# Side-chain substitutions in a minibinder against a Burkholderiales HotDog domain protein

A surface that mixes glycines, aliphatic side chains and charged groups poses a problem of balance: a binder must cover nonpolar atoms while compensating any polar group that it strips of water. The site examined here, on the acyl-CoA thioesterase-like N-terminal HotDog domain-containing protein from Burkholderiales, was of this kind.

Target sequence, possibly one domain of the protein: MSDSNYFTRMQRGLASAPAVAGLLGGVVRVADLVAGTLESDYIATRAFLNPAGQVQGGMLGAMLDDVTAMLVTATLADGEFCTTLNLNLSFLRPAQAGPLLGRARLERRGRNVCNVVGELRQDGQVVAIATAICMLVRPA

Starting minibinder, 70 residues: SPPEEQALNYMRLVLELVPGGDETYERLKKAKSDDELRAAIAEVLPQFSPSVQESIAAILKRLEAARAAQ

Backbone model:
Amino acid sequence: MSDSNYFTRMQRGLASAPAVAGLLGGVVRVADLVAGTLESDYIATRAFLNPAGQVQGGMLGAMLDDVTAMLVTATLADGEFCTTLNLNLSFLRPAQAGPLLGRARLERRGRNVCNVVGELRQDGQVVAIATAICMLVRPA
Amino acid sequence: SPPEEQALNYMRLVLELVPGGDETYERLKKAKSDDELRAAIAEVLPQFSPSVQESIAAILKRLEAARAAQ
């Protein structure tokens, strides 16, 4: 594990969090890089709601993209980046405005590609899940 | 500090969901001790479900730690 990668600098306050974290209320709760897991907190605001008062699936997708990519980012060496190639979503229950908990787990780390799974929970219930394929990018 | 800013942003967003939340957020920004932070949150905490209260408590600890590190 790198002592000084972007994730570590962000957690120490030495680098800025991604701007999307401001929109989503994202805060990393815990990372366990031995287990290959990460949890983040999110907030669905009233701006994310459809007319029925439920969180739009695309906004849950943004949270799942964030939590899965953040886990990969936490595993990167200095100078490496990741980009999401595919994000497949399933919406299991309606979500309401308020806090959600995101969890990601690394399924596989290949030479240049990671497979990551994610879930969002609200009030103890899984509301959405994702599978993600992330490409690792190294400077030349 | 960026960790303080993230914790405060989360609090701003969650507090917007309840009456009195804006006043609580202003108190969090002005608080000079962990006791003042906890007192401000205690007034609105019952308006949230138990699982949301756990989330708020976790973020409050992050805010306390970020301020202690300054």
């Amino acid at each position: 594990m790198s002592d000084s990668n972007y994730f570590t600098r962000m957690q120490r306050g030495l680098a800025s969090a991604p701007a999307v974290a401001g929109l989503l209320g994202g805060v990393v709760r815990v990372a366990d890089l031995v287990a290959g897991t990460l949890e983040s907190d999110y907030i669905a605001t009233r701006a994310f709601l459809n007319p029925a008062g439920q969180v739009q699936g695309g906004m849950l997708g943004a949270m799942l993209d964030d939590v899965t990519a953040m886990l990969v980012t936490a595993t990167l060496a200095d100078g490496e980046f990741c980009t999401t190639l595919n994000l497949n979503l399933s919406f299991l229950r309606p979500a309401q405005a308020g806090p959600l908990l995101g969890r990601a787990r690394l399924e596989r780390r290949g030479r240049n590609v990671c497979n990551v799974v994610g879930e969002l929970r609200q009030d103890g219930q899984v509301v959405a899940i994702a599978t993600a394929i992330c490409m690792l990018v190294r400077p030349a | 500090s960026p960790p303080e800013e993230q914790a405060l942003n989360y609090m701003r967003l969650v507090l917007e969901l309840v009456p009195g939340g804006d006043e609580t957020y202003e108190r969090l920004k002005k608080a000079k001790s962990d006791d003042e932070l906890r007192a401000a949150i205690a007034e609105v905490l019952p308006q949230f479900s138990p699982s949301v209260q756990e989330s708020i408590a976790a973020i409050l600890k992050r805010l306390e730690a970020a301020r202690a590190a300054q």

The starting design engaged the target mainly through helices 1 and 4. Helix 1 ran past target Gly13, Gly22, Ile43 and Arg46, while helix 4 met target Val27, Arg29, Pro99 and Asp123. All structures, and every gain, loss or preservation of binding, were computed rather than measured. Each candidate was compared with the parent sequence, the best design at that point.

## Leu13→Lys

The predicted interface for Leu13→Lys was better than that of the parent sequence. On helix 1, leucine had rested against target Ile43 and Thr45. Lysine kept these contacts, reached target Gly25 and hydrogen-bonded to the backbone of Gly22. Its methylene chain plausibly stood in for leucine while its amine added a polar anchor. The mutation was carried forward.

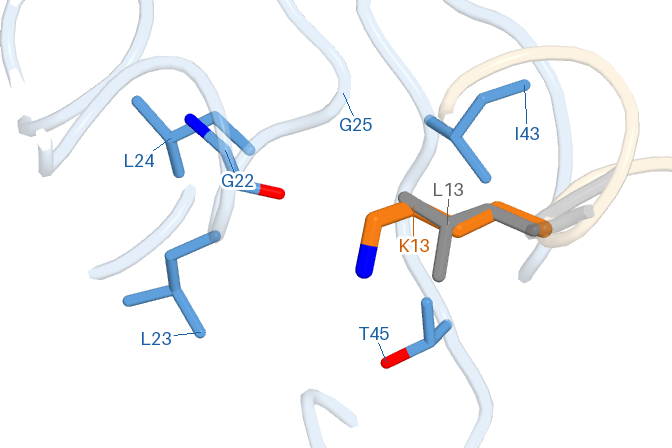
Leu13→Lys, with the old side chain in gray, the new one in orange and target residues, including Gly22, Ile43 and Thr45, in blue. Dashes in these pictures mark polar contacts in a single prediction; the text counts only contacts that most of the models share.

## Tyr10→Gln

With Tyr10→Gln, the binder was predicted to bind far better. The helix 1 tyrosine had lain against target Asp41 and Ile43, whereas glutamine contacted Gly25, Val27 and Ile43 and hydrogen-bonded to the Gly25 backbone. Elsewhere, binder Gln6 and Ser55 gained contacts, and Val14, Ser49 and Ile59 lost some. The new backbone bond probably helped outweigh those losses, and Gln10 was retained.

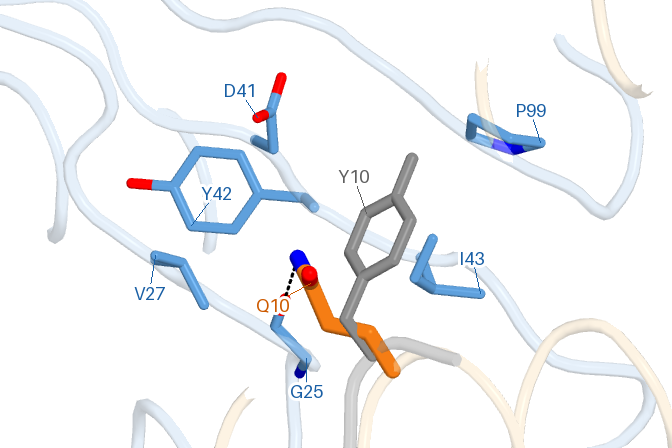
Tyr10→Gln near target Gly25, Val27, Asp41 and Ile43.

## Asn9→His

Introduced into the parent sequence, Asn9→His produced a large loss in computed binding. Histidine preserved the hydrogen bond from this helix 1 position to the backbone of target Gly22 and added packing against that residue, so the contacts did not explain the loss. Asn9 was kept.

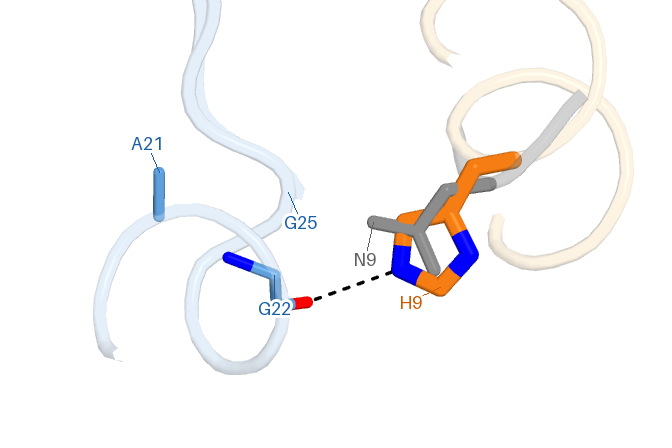
Asn9→His beside target Ala21, Gly22 and Gly25.

## Lys13→Trp

In the Lys13→Trp candidate, the binder's modelled hold on the target was much weaker. In the parent sequence, lysine now bonded to the backbones of both target Gly22 and Leu23. Tryptophan still covered Gly25, Ile43 and Thr45 but made neither bond, and binder Asn9 and Pro2 also lost contacts. Aromatic bulk apparently could not replace the amine, and lysine stayed.

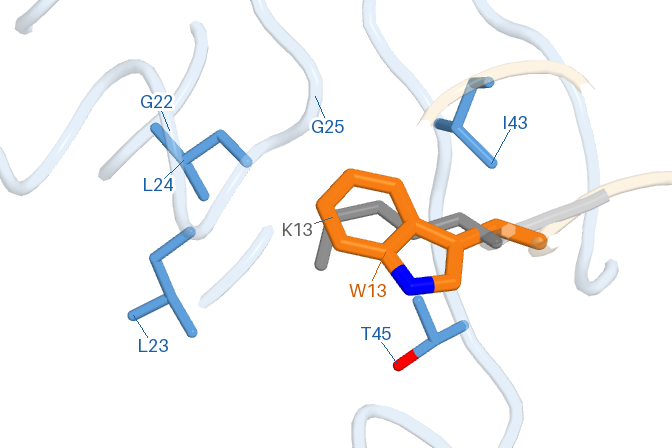
Lys13→Trp with target Gly22 through Gly25, Ile43 and Thr45.

## Gln10→Phe and Val52→Asn

Together, Gln10→Phe and Val52→Asn were a predicted loss for binding. Phenylalanine gave up the bond to target Gly25 and lay against Asp41, Tyr42, Ile43 and Pro99. On helix 4, asparagine touched target Pro99 as valine had. Among other shifts, binder Lys13 lost its bond to target Leu23. The missing backbone bonds were a plausible cause, although this candidate did not separate the mutations. Neither was adopted.

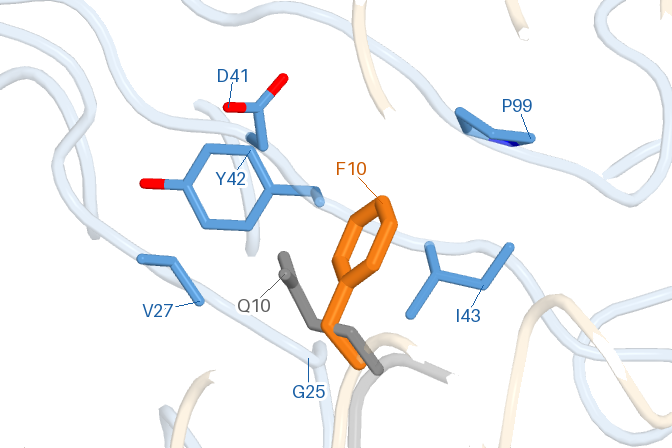
Gln10→Phe among target Gly25, Asp41, Tyr42, Ile43 and Pro99.

## Pro3→Leu and Ala58→Leu

The computed interface for Pro3→Leu with Ala58→Leu improved on that of the parent sequence. Near the start of helix 1, Leu3 extended proline's contact with target Gly13 to Arg12. On helix 4, Leu58 grazed target Arg29 and Asp41, where alanine had made no consistent contact. Binder Arg62 also settled against target Val27 and approached Arg29. Added packing may have accounted for the gain, but neither mutation could be credited alone. Both were carried forward.

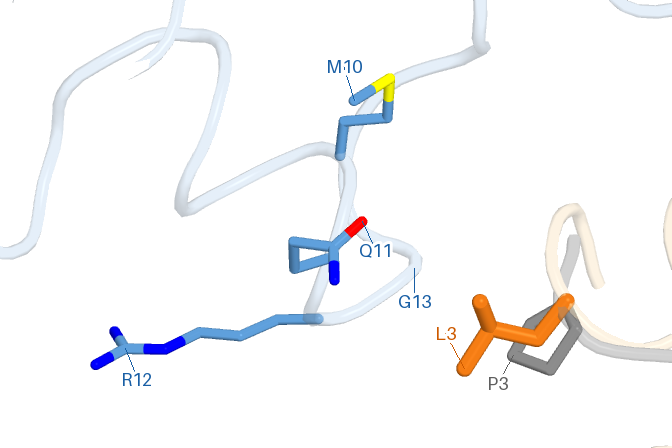
Pro3→Leu alongside target Met10 through Gly13.

## Arg62→Gly

With Arg62→Gly, the binder was expected to bind less well. The helix 4 arginine had lain against target Val27 and formed a salt bridge with Asp41, despite the nearby positive charge of Arg29. Glycine made no lasting contact, suggesting that arginine's interactions had been worth more than any repulsion cost. The mutation was discarded.

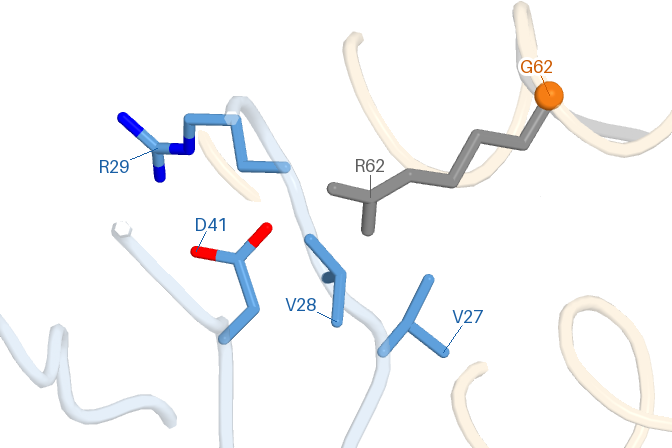
Arg62→Gly opposite target Val27, Val28, Arg29 and Asp41.

## Arg62→Gln

Placed in the parent sequence, Arg62→Gln caused a large drop in predicted binding. The shorter, neutral side chain maintained neither the salt bridge to target Asp41 nor the packing on Val27, although binder Gln6 regained contact with Val27. This again pointed to the value of arginine, which was kept. Why the loss was larger than with glycine remained unclear.

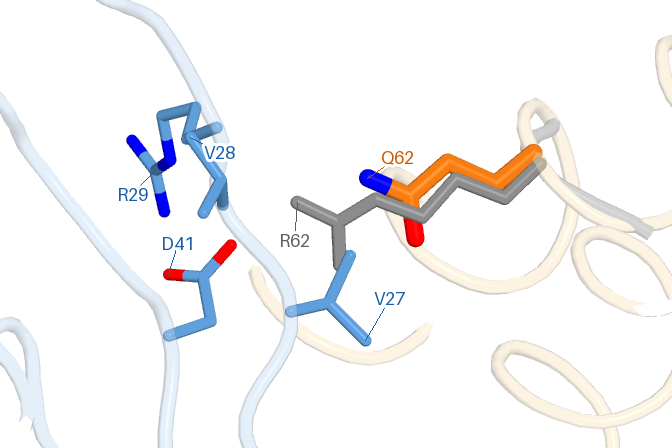
Arg62→Gln near target Val27, Arg29 and Asp41.

## Gln10→Ser and Ser51→Asn

In the candidate bearing Gln10→Ser and Ser51→Asn, the computed hold on the target was far weaker. Ser10 only skimmed target Gly25, Val27 and Ile43, and seemed too short to form the backbone bond. On helix 4, Asn51 preserved serine's hydrogen bond to target Asp123 and added packing there. The contacts implicated position 10 without isolating it, and both mutations were dropped.

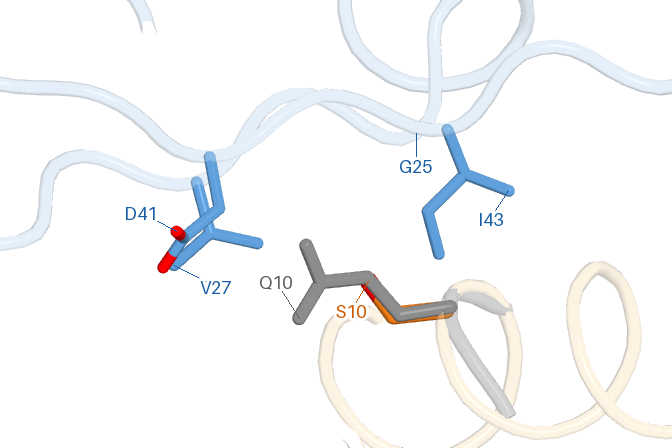
Gln10→Ser with target Gly25, Val27, Asp41 and Ile43.

## Gln10→Val and Lys13→Tyr

The combination of Gln10→Val and Lys13→Tyr was a large predicted loss for binding. This candidate could not be placed reliably on the target, so its contacts were unknown. It lacked the side chains that had bonded to the backbone of target Gly22, Leu23 and Gly25, which may have left helix 1 poorly anchored. The parent sequence stood.

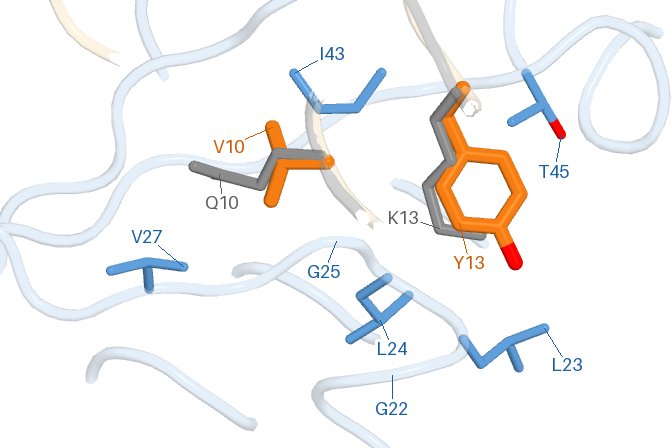
Gln10→Val and Lys13→Tyr, superimposed on the earlier design's pose, near target Gly22 through Gly25, Val27, Ile43 and Thr45.

## Val18→Ile and Ile59→Leu

The modelled interface for Val18→Ile with Ile59→Leu was worse than that of the parent sequence. Before and after mutation, loop position 18 made only glancing contact with target Arg46, as did helix 4 position 59 with target Ile43. These contacts offered no explanation, and neither mutation was retained.

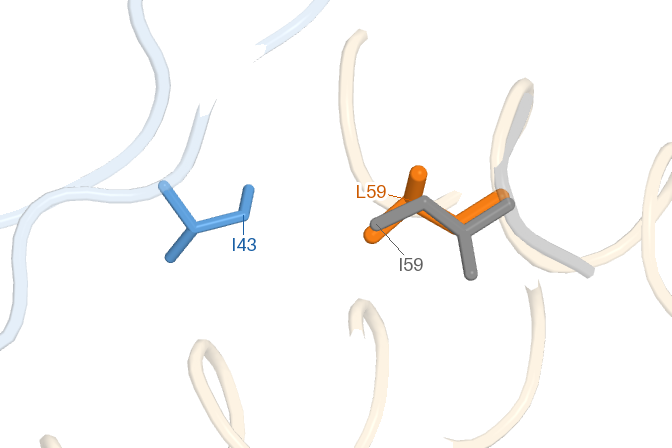
Ile59→Leu beside target Ile43.

## Leu58→Arg

With Leu58→Arg, the binder was predicted to bind about as well as before. Where leucine had merely brushed the surface, arginine formed a salt bridge with target Asp41 but also lay against the like-charged Arg29. Attraction and repulsion may have cancelled. Leu58 remained in the parent sequence.

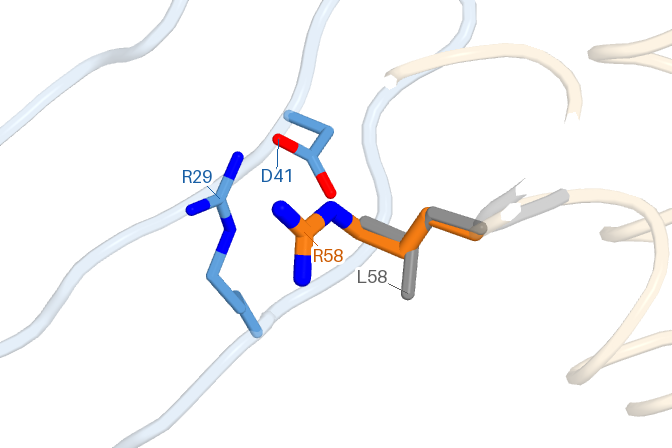
Leu58→Arg with target Arg29 and Asp41.

## Gln6→His and Leu58→Ile

Introduced together, Gln6→His and Leu58→Ile reduced computed binding. On helix 1, glutamine had lightly touched target Ala17 and Val27, whereas histidine sat against Ala17. Ile58 remained as marginal to target Arg29 and Asp41 as leucine had been. The contacts gave no clear cause in either mutation, and both were discarded.

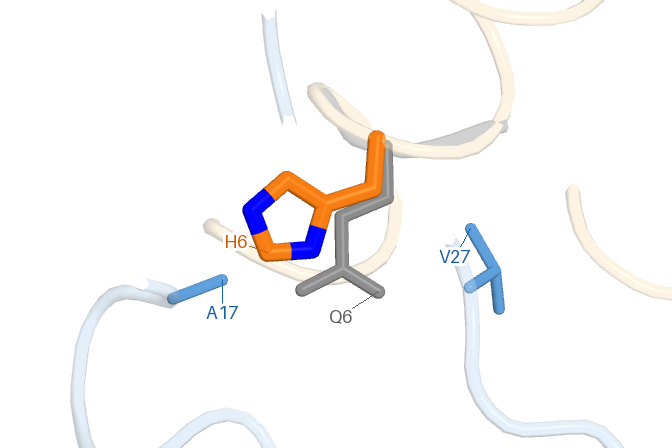
Gln6→His near target Ala17 and Val27.

## Pro2→Lys

In the Pro2→Lys candidate, the predicted hold on the target was essentially unchanged. At the start of helix 1, lysine kept proline's contact with target Gly13, reached Ala15 and Ser16, and hydrogen-bonded to Ser16. The cost of ordering a flexible side chain may have offset these additions. Pro2 was kept.

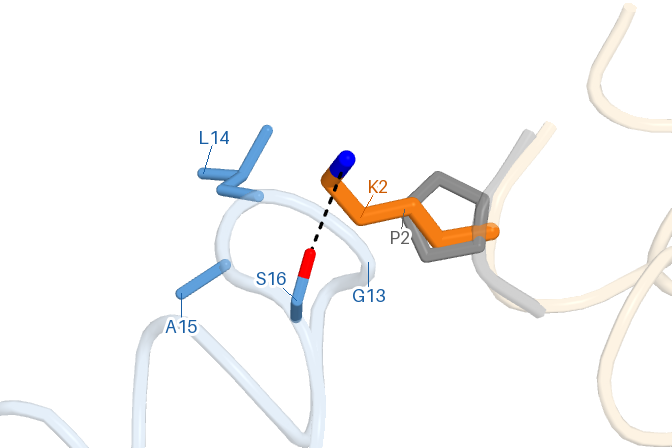
Pro2→Lys alongside target Gly13 through Ser16.

## Lys13→Arg

Lys13→Arg was a loss for modelled binding. Arginine conserved the charge, the packing and the bond to target Leu23, and added contact with Leu24, but it bonded to the backbone of Ile43 instead of Gly22. Lysine's compact amine probably suited the adjacent Gly22 and Leu23 carbonyls better than the broad guanidinium group did. Lysine was retained.

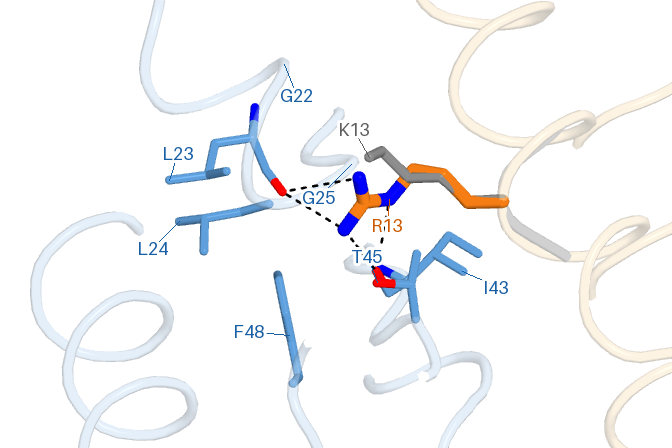
Lys13→Arg among target Gly22 through Gly25, Ile43, Thr45 and Phe48.

## Gln10→Phe

The predicted interface for Gln10→Phe alone was far worse than that of the parent sequence. The ring contacted target Val27, Asp41, Ile43 and Pro99 but could not hydrogen-bond to Gly25, and binder Lys13 again lost its bond to target Leu23. Contacts gained by binder Val14, Leu17 and Ser49 evidently did not compensate. As with tyrosine, aromatic packing seemed a poor substitute for the amide, and Gln10 stayed.

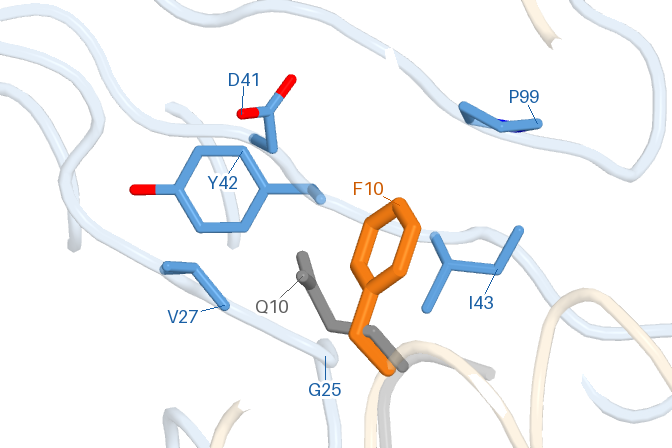
Gln10→Phe near target Gly25, Val27, Asp41, Ile43 and Pro99.

## Val52→Leu

With Val52→Leu, the binder was expected to bind far less well. Both side chains rested on target Pro99, and binder Pro2 gained contact with target Ala15, so the contacts left the loss unexplained. The mutation was not adopted.

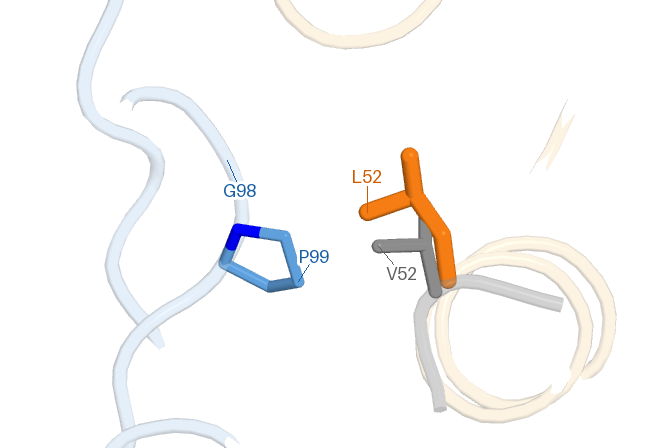
Val52→Leu beside target Gly98 and Pro99.

## The design combining Pro3→Leu, Tyr10→Gln, Leu13→Lys and Ala58→Leu

The best design overall carried these four mutations. Its interface was modelled with confidence, and its predicted binding was far better than that of the starting design.

Final sequence: SPLEEQALNQMRKVLELVPGGDETYERLKKAKSDDELRAAIAEVLPQFSPSVQESIALILKRLEAARAAQ

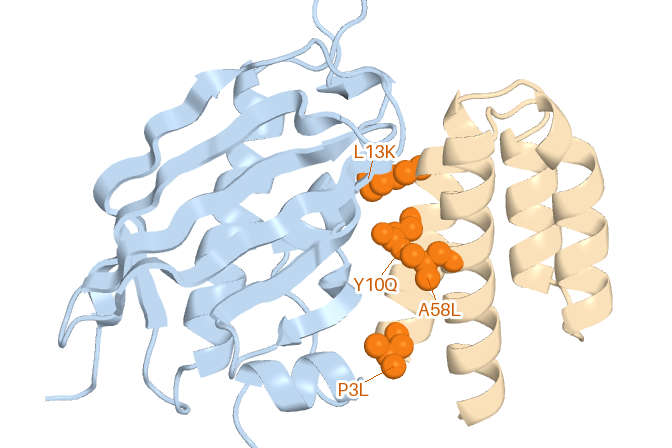
The final complex, with the target in pale blue, the binder in pale orange and the side chains that differ from the start as orange spheres.

## What the predictions favored at this site

Above all, the predictions favored helix 1 side chains that reached the target backbone with a hydrogen-bond donor while packing against nearby nonpolar groups. Binder Gln10 bonded to target Gly25 while covering Val27 and Ile43, and binder Lys13 bonded to target Gly22 and Leu23 while covering Ile43 and Thr45. Binder Asn9 supplied another bond to target Gly22.

On helix 4, they favored arginine at position 62, against target Val27 and Asp41, and valine at position 52, against target Pro99, with binder Ser51 bonding to target Asp123. Leucines at binder positions 3 and 58 helped as a pair, whereas a positive charge at position 2 or 58 brought no predicted benefit.

The predictions argued against aromatic residues at binder positions 9, 10 and 13, and against glycine or glutamine at position 62. Short side chains at position 10 also fared poorly, though they were tested only alongside other mutations. Even the conservative Lys13→Arg and Val52→Leu lowered predicted binding, suggesting that side-chain shape mattered here as well as chemical class.